# Designing a minibinder for a Txe/YoeB toxin

The target is a Txe/YoeB family addiction module toxin from Porphyromonas.

Target sequence: MFQILFSQRAESDYDFITKNWSQASVRKVIKLLTEIEQDPRVGTGKPEQLKHYKDKEIWSRRIDKKNRLIYSIDNDEVLVILISMIGHYADK

Starting binder: MDYEKMAENLIRFAGAKVEGDKLVIEDPEIDAVVELRPGPPPTALIKFNINGELLGIFHTPILMKIIAEVKSREELRKILKNLRRKAAKAAQ

Backbone model:
Amino acid sequence: MFQILFSQRAESDYDFITKNWSQASVRKVIKLLTEIEQDPRVGTGKPEQLKHYKDKEIWSRRIDKKNRLIYSIDNDEVLVILISMIGHYADK
Amino acid sequence: MDYEKMAENLIRFAGAKVEGDKLVIEDPEIDAVVELRPGPPPTALIKFNINGELLGIFHTPILMKIIAEVKSREELRKILKNLRRKAAKAAQ
Repeated sequence: MFQILFSQRAESDYDFITKNWSQASVRKVIKLLTEIEQDPRVGTGKPEQLKHYKDKEIWSRRIDKKNRLIYSIDNDEVLVILISMIGHYADK
Repeated sequence: MDYEKMAENLIRFAGAKVEGDKLVIEDPEIDAVVELRPGPPPTALIKFNINGELLGIFHTPILMKIIAEVKSREELRKILKNLRRKAAKAAQ
């Protein structure tokens, strides 16, 4: 299983989500994180590798229309580095 | 294992203390703080101060068992040292 390392941005996004989103949406976010722990490349939310980052393996998973989980994968340490949860990748 | 049983185990065996809505375990020898939240669903955030940078490992209920079922502070410290090593390497 993969461990998940939160960046400062991801921790801040998670705090905002737990305080301001519905319980159902919070459960959905945690379900997506559970799937990432099992296999960061397979699951719900249309996991998609972002091809513009050739130095890192970066992936996106959809939470809803406005928000994506953005994360990189470190195979050597069996670790996912969670970059952000609120907003859209390349947003830019 | 549900959150209440995890909390009882950690209070008994690992020196966990209730702080507001969280359960907190501190290990100053390795600059580590474990925070467990009841949810929904239950989660853990394991924070390390590494070279002045605060890094967090996030666990959903499946991985929380690694921490929640310890029977001593020594057992918990071994687990936290391994997580700290992973976090430190990823931050390089």

All structures and binding changes here are computed predictions, unconfirmed by experiment.

## 1. F58D and L83A

The binder's strand residue F58 pairs its backbone with target I4 and rests against F6, Y14 and L33, while its helix residue L83 grazes target Q3. What do F58D and L83A do?

Computed binding drops sharply, so the starting design stays. No reliable complex emerges, plausibly because burying aspartate among hydrophobic residues is costly.

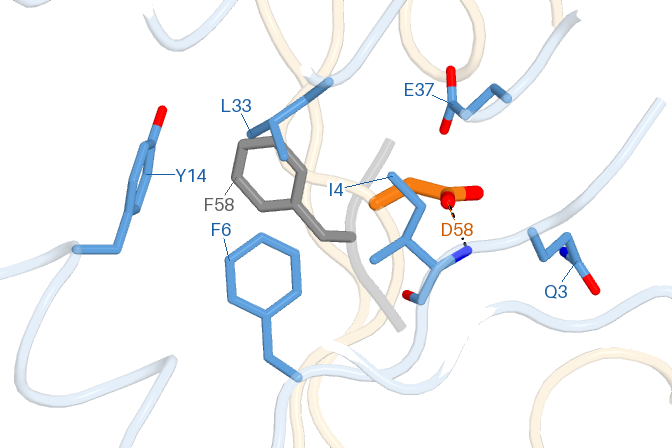
F58D near target I4, F6, Y14 and L33, with the old side chain gray, the new one orange and target residues blue. Only one of the repeated predictions is pictured each time, with dashes for its possible hydrogen bonds; a bond that most other predictions lack is treated as absent in the text.

## 2. P41D and I57E

Binder P41, in a loop, contacts target I30, and binder I57, on a strand, contacts target L5. What if both become acidic?

The pair is predicted to be very damaging and is discarded. The binder's placement is uncertain, but carboxylates probably suit these nonpolar partners poorly.

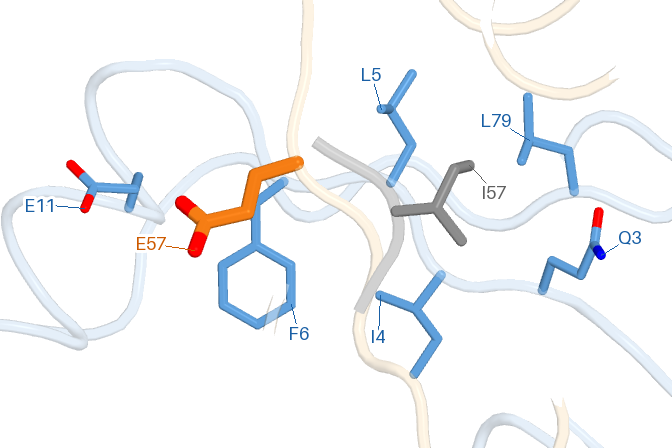
I57E beside target Q3, L5 and F6.

## 3. T60L and L83T

Binder loop residue T60 touches target T34 and hydrogen-bonds to E37, while binder L83 skims target Q3. How do T60L and L83T fare?

This mutant falls far short of the start in silico. L60 retains only the backbone hydrogen bond to target E37, and binder L63 leaves target M1 and E37. Losing threonine's hydroxyl may loosen this region.

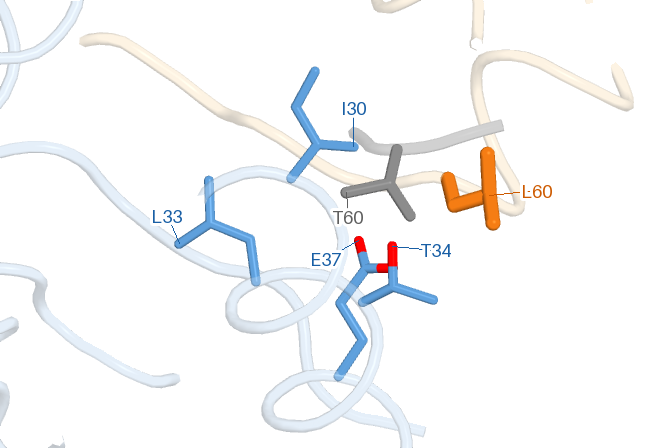
T60L with target T34 and E37.

## 4. P40T and I57K

Binder loop residue P40 brushes target Q23 and R27, and binder I57 covers target L5. What follows from P40T with I57K?

They are predicted to impair binding severely, leaving the start in place. No dependable pose results; as with glutamate, a charge at 57 may be a poor neighbor for target L5.

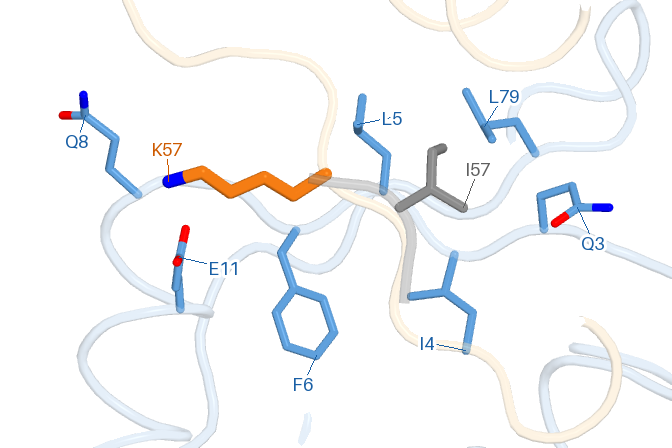
I57K, laid onto the earlier design's pose, near target L5, F6 and Q8.

## 5. G56D, F58Y and K89L

Binder G56 and F58 pair with the backbones of target F6 and I4, and binder helix residue K89 forms a salt bridge with target E77. What happens with G56D, F58Y and K89L?

Computed binding goes far down, and none is kept. Without a credible pose the cause is unclear, though added polarity may disturb the paired strand.

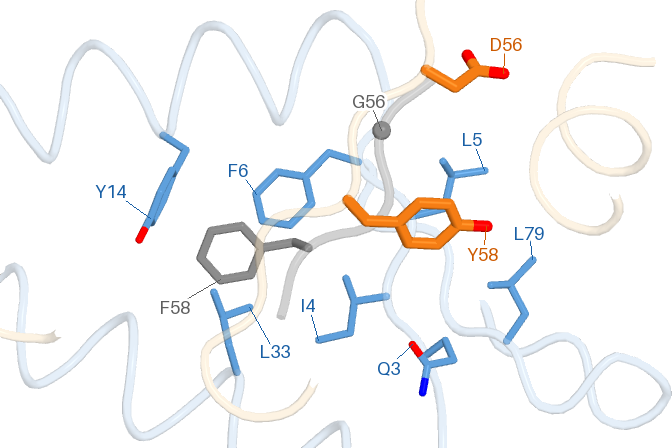
F58Y and G56D facing target I4, F6, Y14 and L33.

## 6. L45H, F58N and I66V

Binder strand residues L45 and F58 both touch target F6, and binder helix residue I66 just reaches target Q3. How do L45H, F58N and I66V compare?

The mutant underperforms in silico and is set aside. H45 hydrogen-bonds to target E11 and N58 to target Y14, but N58 misses target L33 and V66 has no lasting contact. The new bonds may not repay the lost hydrophobic burial.

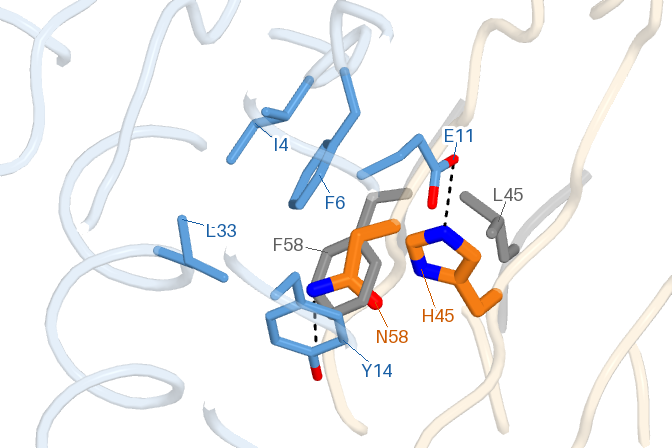
F58N and L45H around target F6, E11 and Y14.

## 7. T43I, I57T and A90I

Binder strand residues T43 and I57 meet target I30 and L5, respectively; binder helix residue A90 lies near target L5, D74, L79 and I81. What do T43I, I57T and A90I bring?

Computed binding goes down, so the start remains. I43 keeps its partner and I90 settles against target L5, L79 and I81, but T57 trades target L5 for F6 and E11. Binder T60 also loses contacts, so the losses may outweigh the added packing.

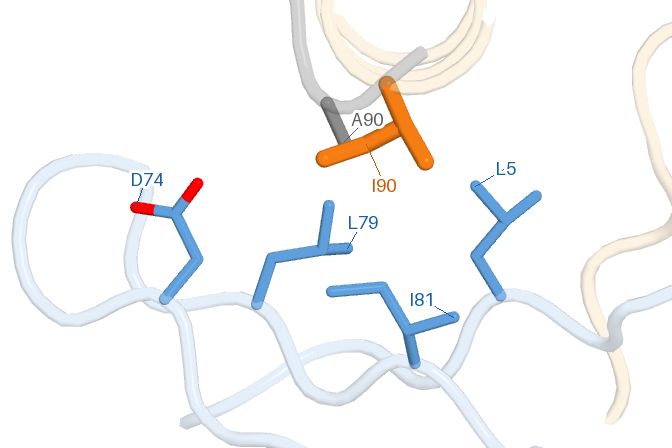
A90I by target L5, D74, L79 and I81.

## 8. P38K, F58L and K89Y

Binder loop residue P38 has no stable partner, binder F58 sits among target F6, Y14 and L33, and binder K89 pairs with target E77. What comes of P38K, F58L and K89Y?

Together they are predicted to improve binding, giving the best design so far. L58 preserves the backbone pairing and contact with target F6 and Y14, Y89 touches target E77 without a salt bridge, and K38 stays free. Leucine may fit more comfortably, but no substitution is isolated.

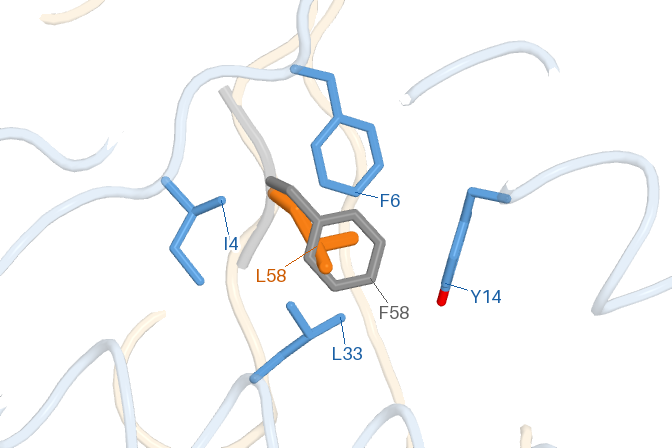
F58L among target I4, F6, Y14 and L33.

## 9. T60S, I62K and Y89K

Binder T60 now contacts target I30 and L33 and hydrogen-bonds to T34 and E37. Binder helix residues I62 and Y89 touch target M1 and E77, respectively. How do T60S, I62K and Y89K perform?

The combination is predicted to be highly damaging and is dropped. K89 regains its salt bridge, but S60 holds only the backbone bond to target E37, and K62 scarcely reaches target M1. Lost nonpolar contact is a likely cause.

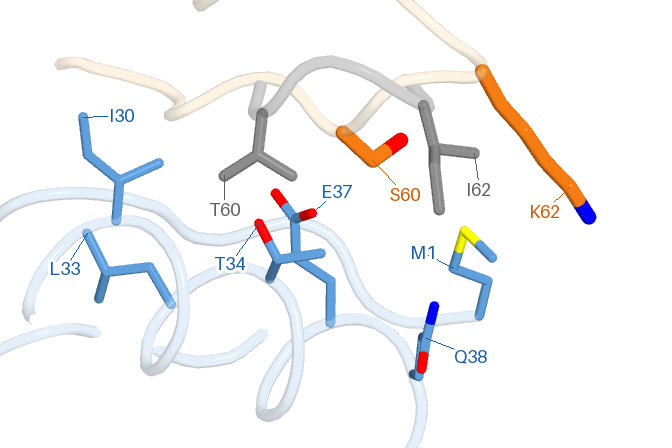
T60S and I62K near target M1, T34 and E37.

## 10. L58F and L83P

Binder L58 lies against target F6 and Y14, with binder L83 near target Q3. What if L58F accompanies L83P?

Computed binding plunges, and neither is retained. There is no trustworthy pose. Since phenylalanine fits in the starting design, suspicion falls on proline disrupting the helix.

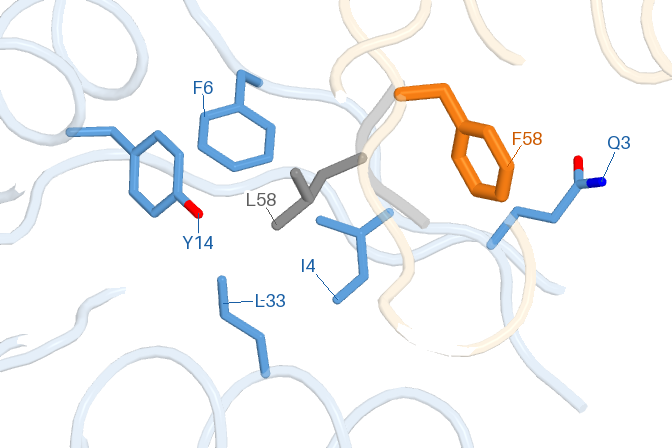
L58F beside target F6, Y14 and L33.

## 11. L45F, I57V and K86E

Binder L45 and I57 contact target F6 and L5, respectively. Binder helix residue K86 touches target Q3 and hydrogen-bonds to the E77 backbone. What results from L45F, I57V and K86E?

The mutant underperforms badly in silico and is rejected. F45 still meets target F6, but V57 makes only glancing contacts and E86 loses the hydrogen bond. Valine may be too short, and target E77 may repel glutamate.

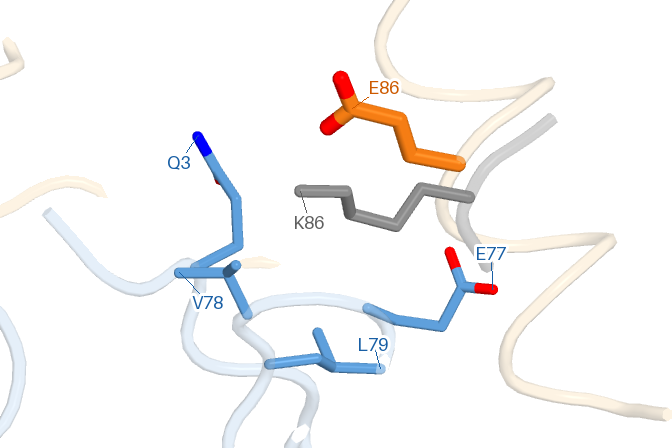
K86E near target Q3, E77 and L79.

## 12. K86M and A87M

Binder K86 bonds to the backbone of target E77, while its helix neighbor A87 grazes target L5. What does methionine at both positions do?

It is predicted to impair binding greatly, so neither is adopted. M86 touches target Q3, M87 reaches target L5, and contacts appear elsewhere. Lysine's lost hydrogen bond may matter, but the contacts hardly explain so large a decline.

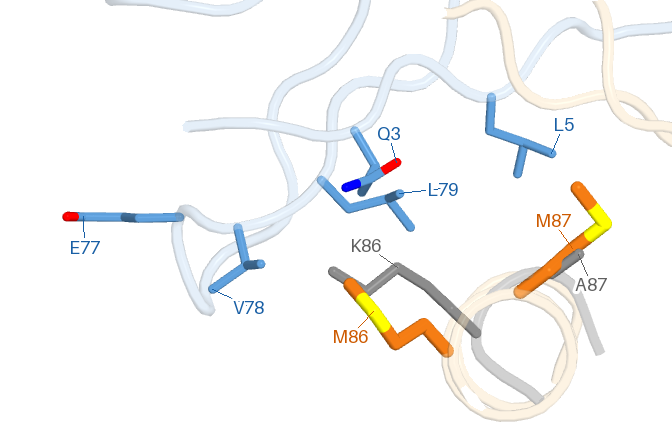
K86M and A87M with target Q3, L5 and E77.

## 13. L55I and L58A

On the binder's pairing strand, L55 skims target L5, F6 and E11, while L58 engages target I4, F6 and Y14. What is expected of L55I with L58A?

Computed binding falls steeply, and both are abandoned. I55 remains marginal, and A58 keeps target F6 but loses Y14 and the backbone bond to I4. Alanine is probably too small to anchor the strand.

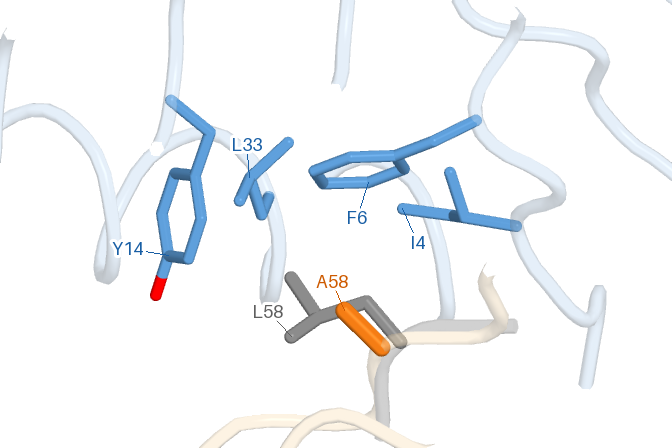
L58A facing target I4, F6 and Y14.

## 14. G56P and Y89K

Binder G56 makes only a backbone hydrogen bond with target F6, and binder Y89 leans on target E77. Where do G56P and Y89K lead?

Computed binding goes up strongly, making this the best design so far. P56 keeps the backbone bond and adds contact with target F6 and E11, while K89 restores its salt bridge. Binder R37 engages target D15 and T18, although binder E35 nears the like-charged target E11. Proline may help by stiffening the strand and adding surface, but its share is not isolated.

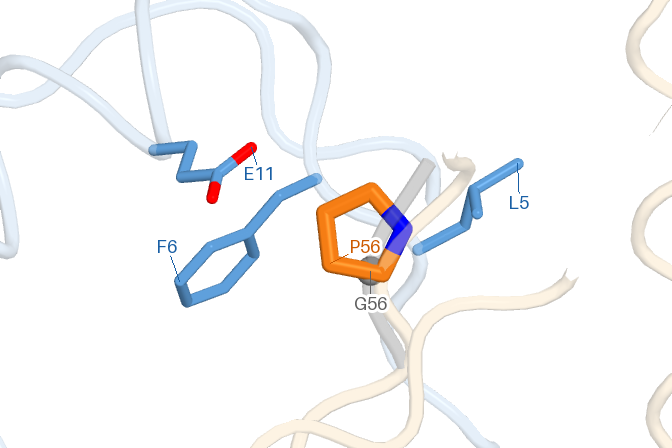
G56P alongside target L5, F6 and E11.

## 15. V24I and I62S

Binder strand residue V24 has no persistent target contact, whereas binder I62 rests on target M1 and T34. How does V24I with I62S do?

The pair is predicted to be damaging and is not kept. I24 stays uninvolved, S62 makes only faint contacts, and binder R37 loses its polar bonds. Serine probably offers too little hydrophobic surface.

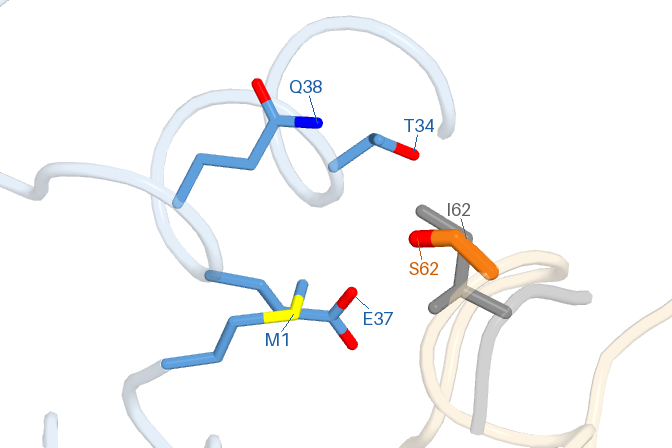
I62S near target M1, T34 and E37.

## 16. R37M and L45I

Binder strand residue R37 touches target Y14, forms a salt bridge with D15 and hydrogen-bonds to T18; binder L45 meets target F6. What do R37M and L45I change?

Computed binding declines, so neither carries forward. M37 disengages, I45 only brushes target F6 and Y14, and binder K47 loses its salt bridge to target E11. The missing charge pairs may explain the result.

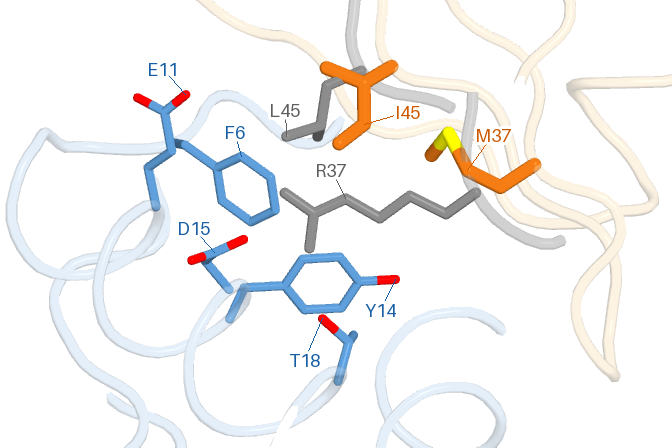
R37M and L45I with target F6, Y14, D15 and T18.

## 17. L55V, L58K and I62L

Binder L55 grazes target L5, binder L58 nestles among target I4, F6, Y14 and L33, and binder I62 meets target M1 and T34. What about L55V, L58K and I62L?

This mutant underperforms heavily in silico and is discarded. No convincing complex is modelled, perhaps because lysine brings charge into a hydrophobic patch.

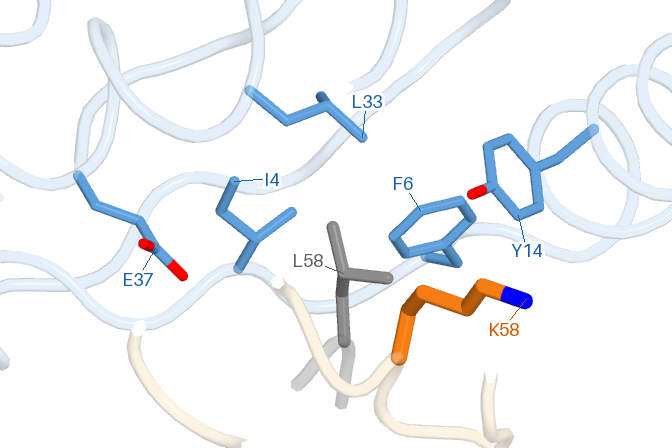
L58K amid target I4, F6, Y14 and L33.

## 18. L45Y, R85M and A90L

Binder L45 touches target F6. On the binder's helix, R85 forms a salt bridge with target E77, and A90 skims target L5, L79 and I81. How do L45Y, R85M and A90L turn out?

They are predicted to impair binding sharply and are not retained. Y45 adds target E11 and Y14, and L90 contacts target L5 and L79, but M85 detaches and binder P56 loses its packing. Crowding and the missing salt bridge may both contribute.

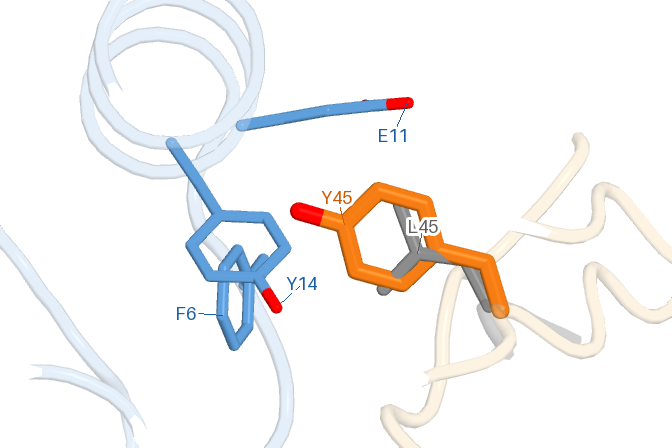
L45Y beside target F6, E11 and Y14.

## What the target wants

The best design overall is mutant 14, which differs from the start by P38K, G56P and F58L and is predicted to bind far better.

Final binder: MDYEKMAENLIRFAGAKVEGDKLVIEDPEIDAVVELRKGPPPTALIKFNINGELLPILHTPILMKIIAEVKSREELRKILKNLRRKAAKAAQ

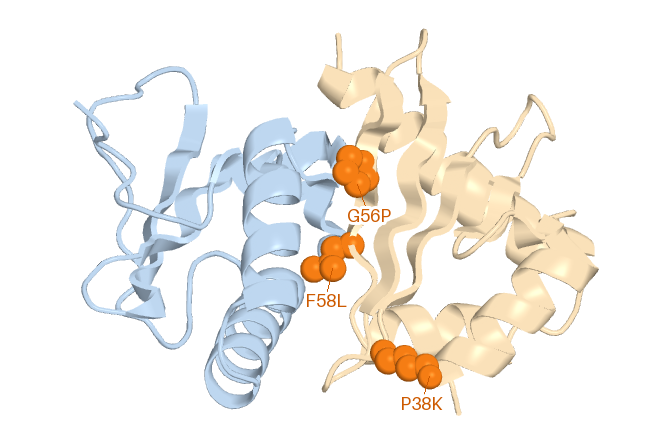
The final complex, with the target pale blue, the binder pale orange and side chains differing from the start as orange spheres.

The predictions favor a binder strand paired with the backbones of target I4 and F6, carrying proline at 56, isoleucine at 57 against target L5, and leucine at 58 among target F6, Y14 and L33. Nearby, they favor binder L45 against target F6, binder T60 hydrogen-bonded to target E37, and hydrophobic binder I62 and L63 over target M1.

Around this core, the models prefer basic binder residues: R37 for target D15, K47 for target E11, and R85, K86 and K89 around target E77.

Designs fare worse in silico with charge at binder 57 or 58, smaller side chains at 57, 60 or 62, alanine at 58, aromatic rings at 45, proline at helix position 83, or loss of R37, R85 or K86. Extra contacts alone do not ensure better computed binding. Because every mutant combines substitutions, each positional preference remains an inference.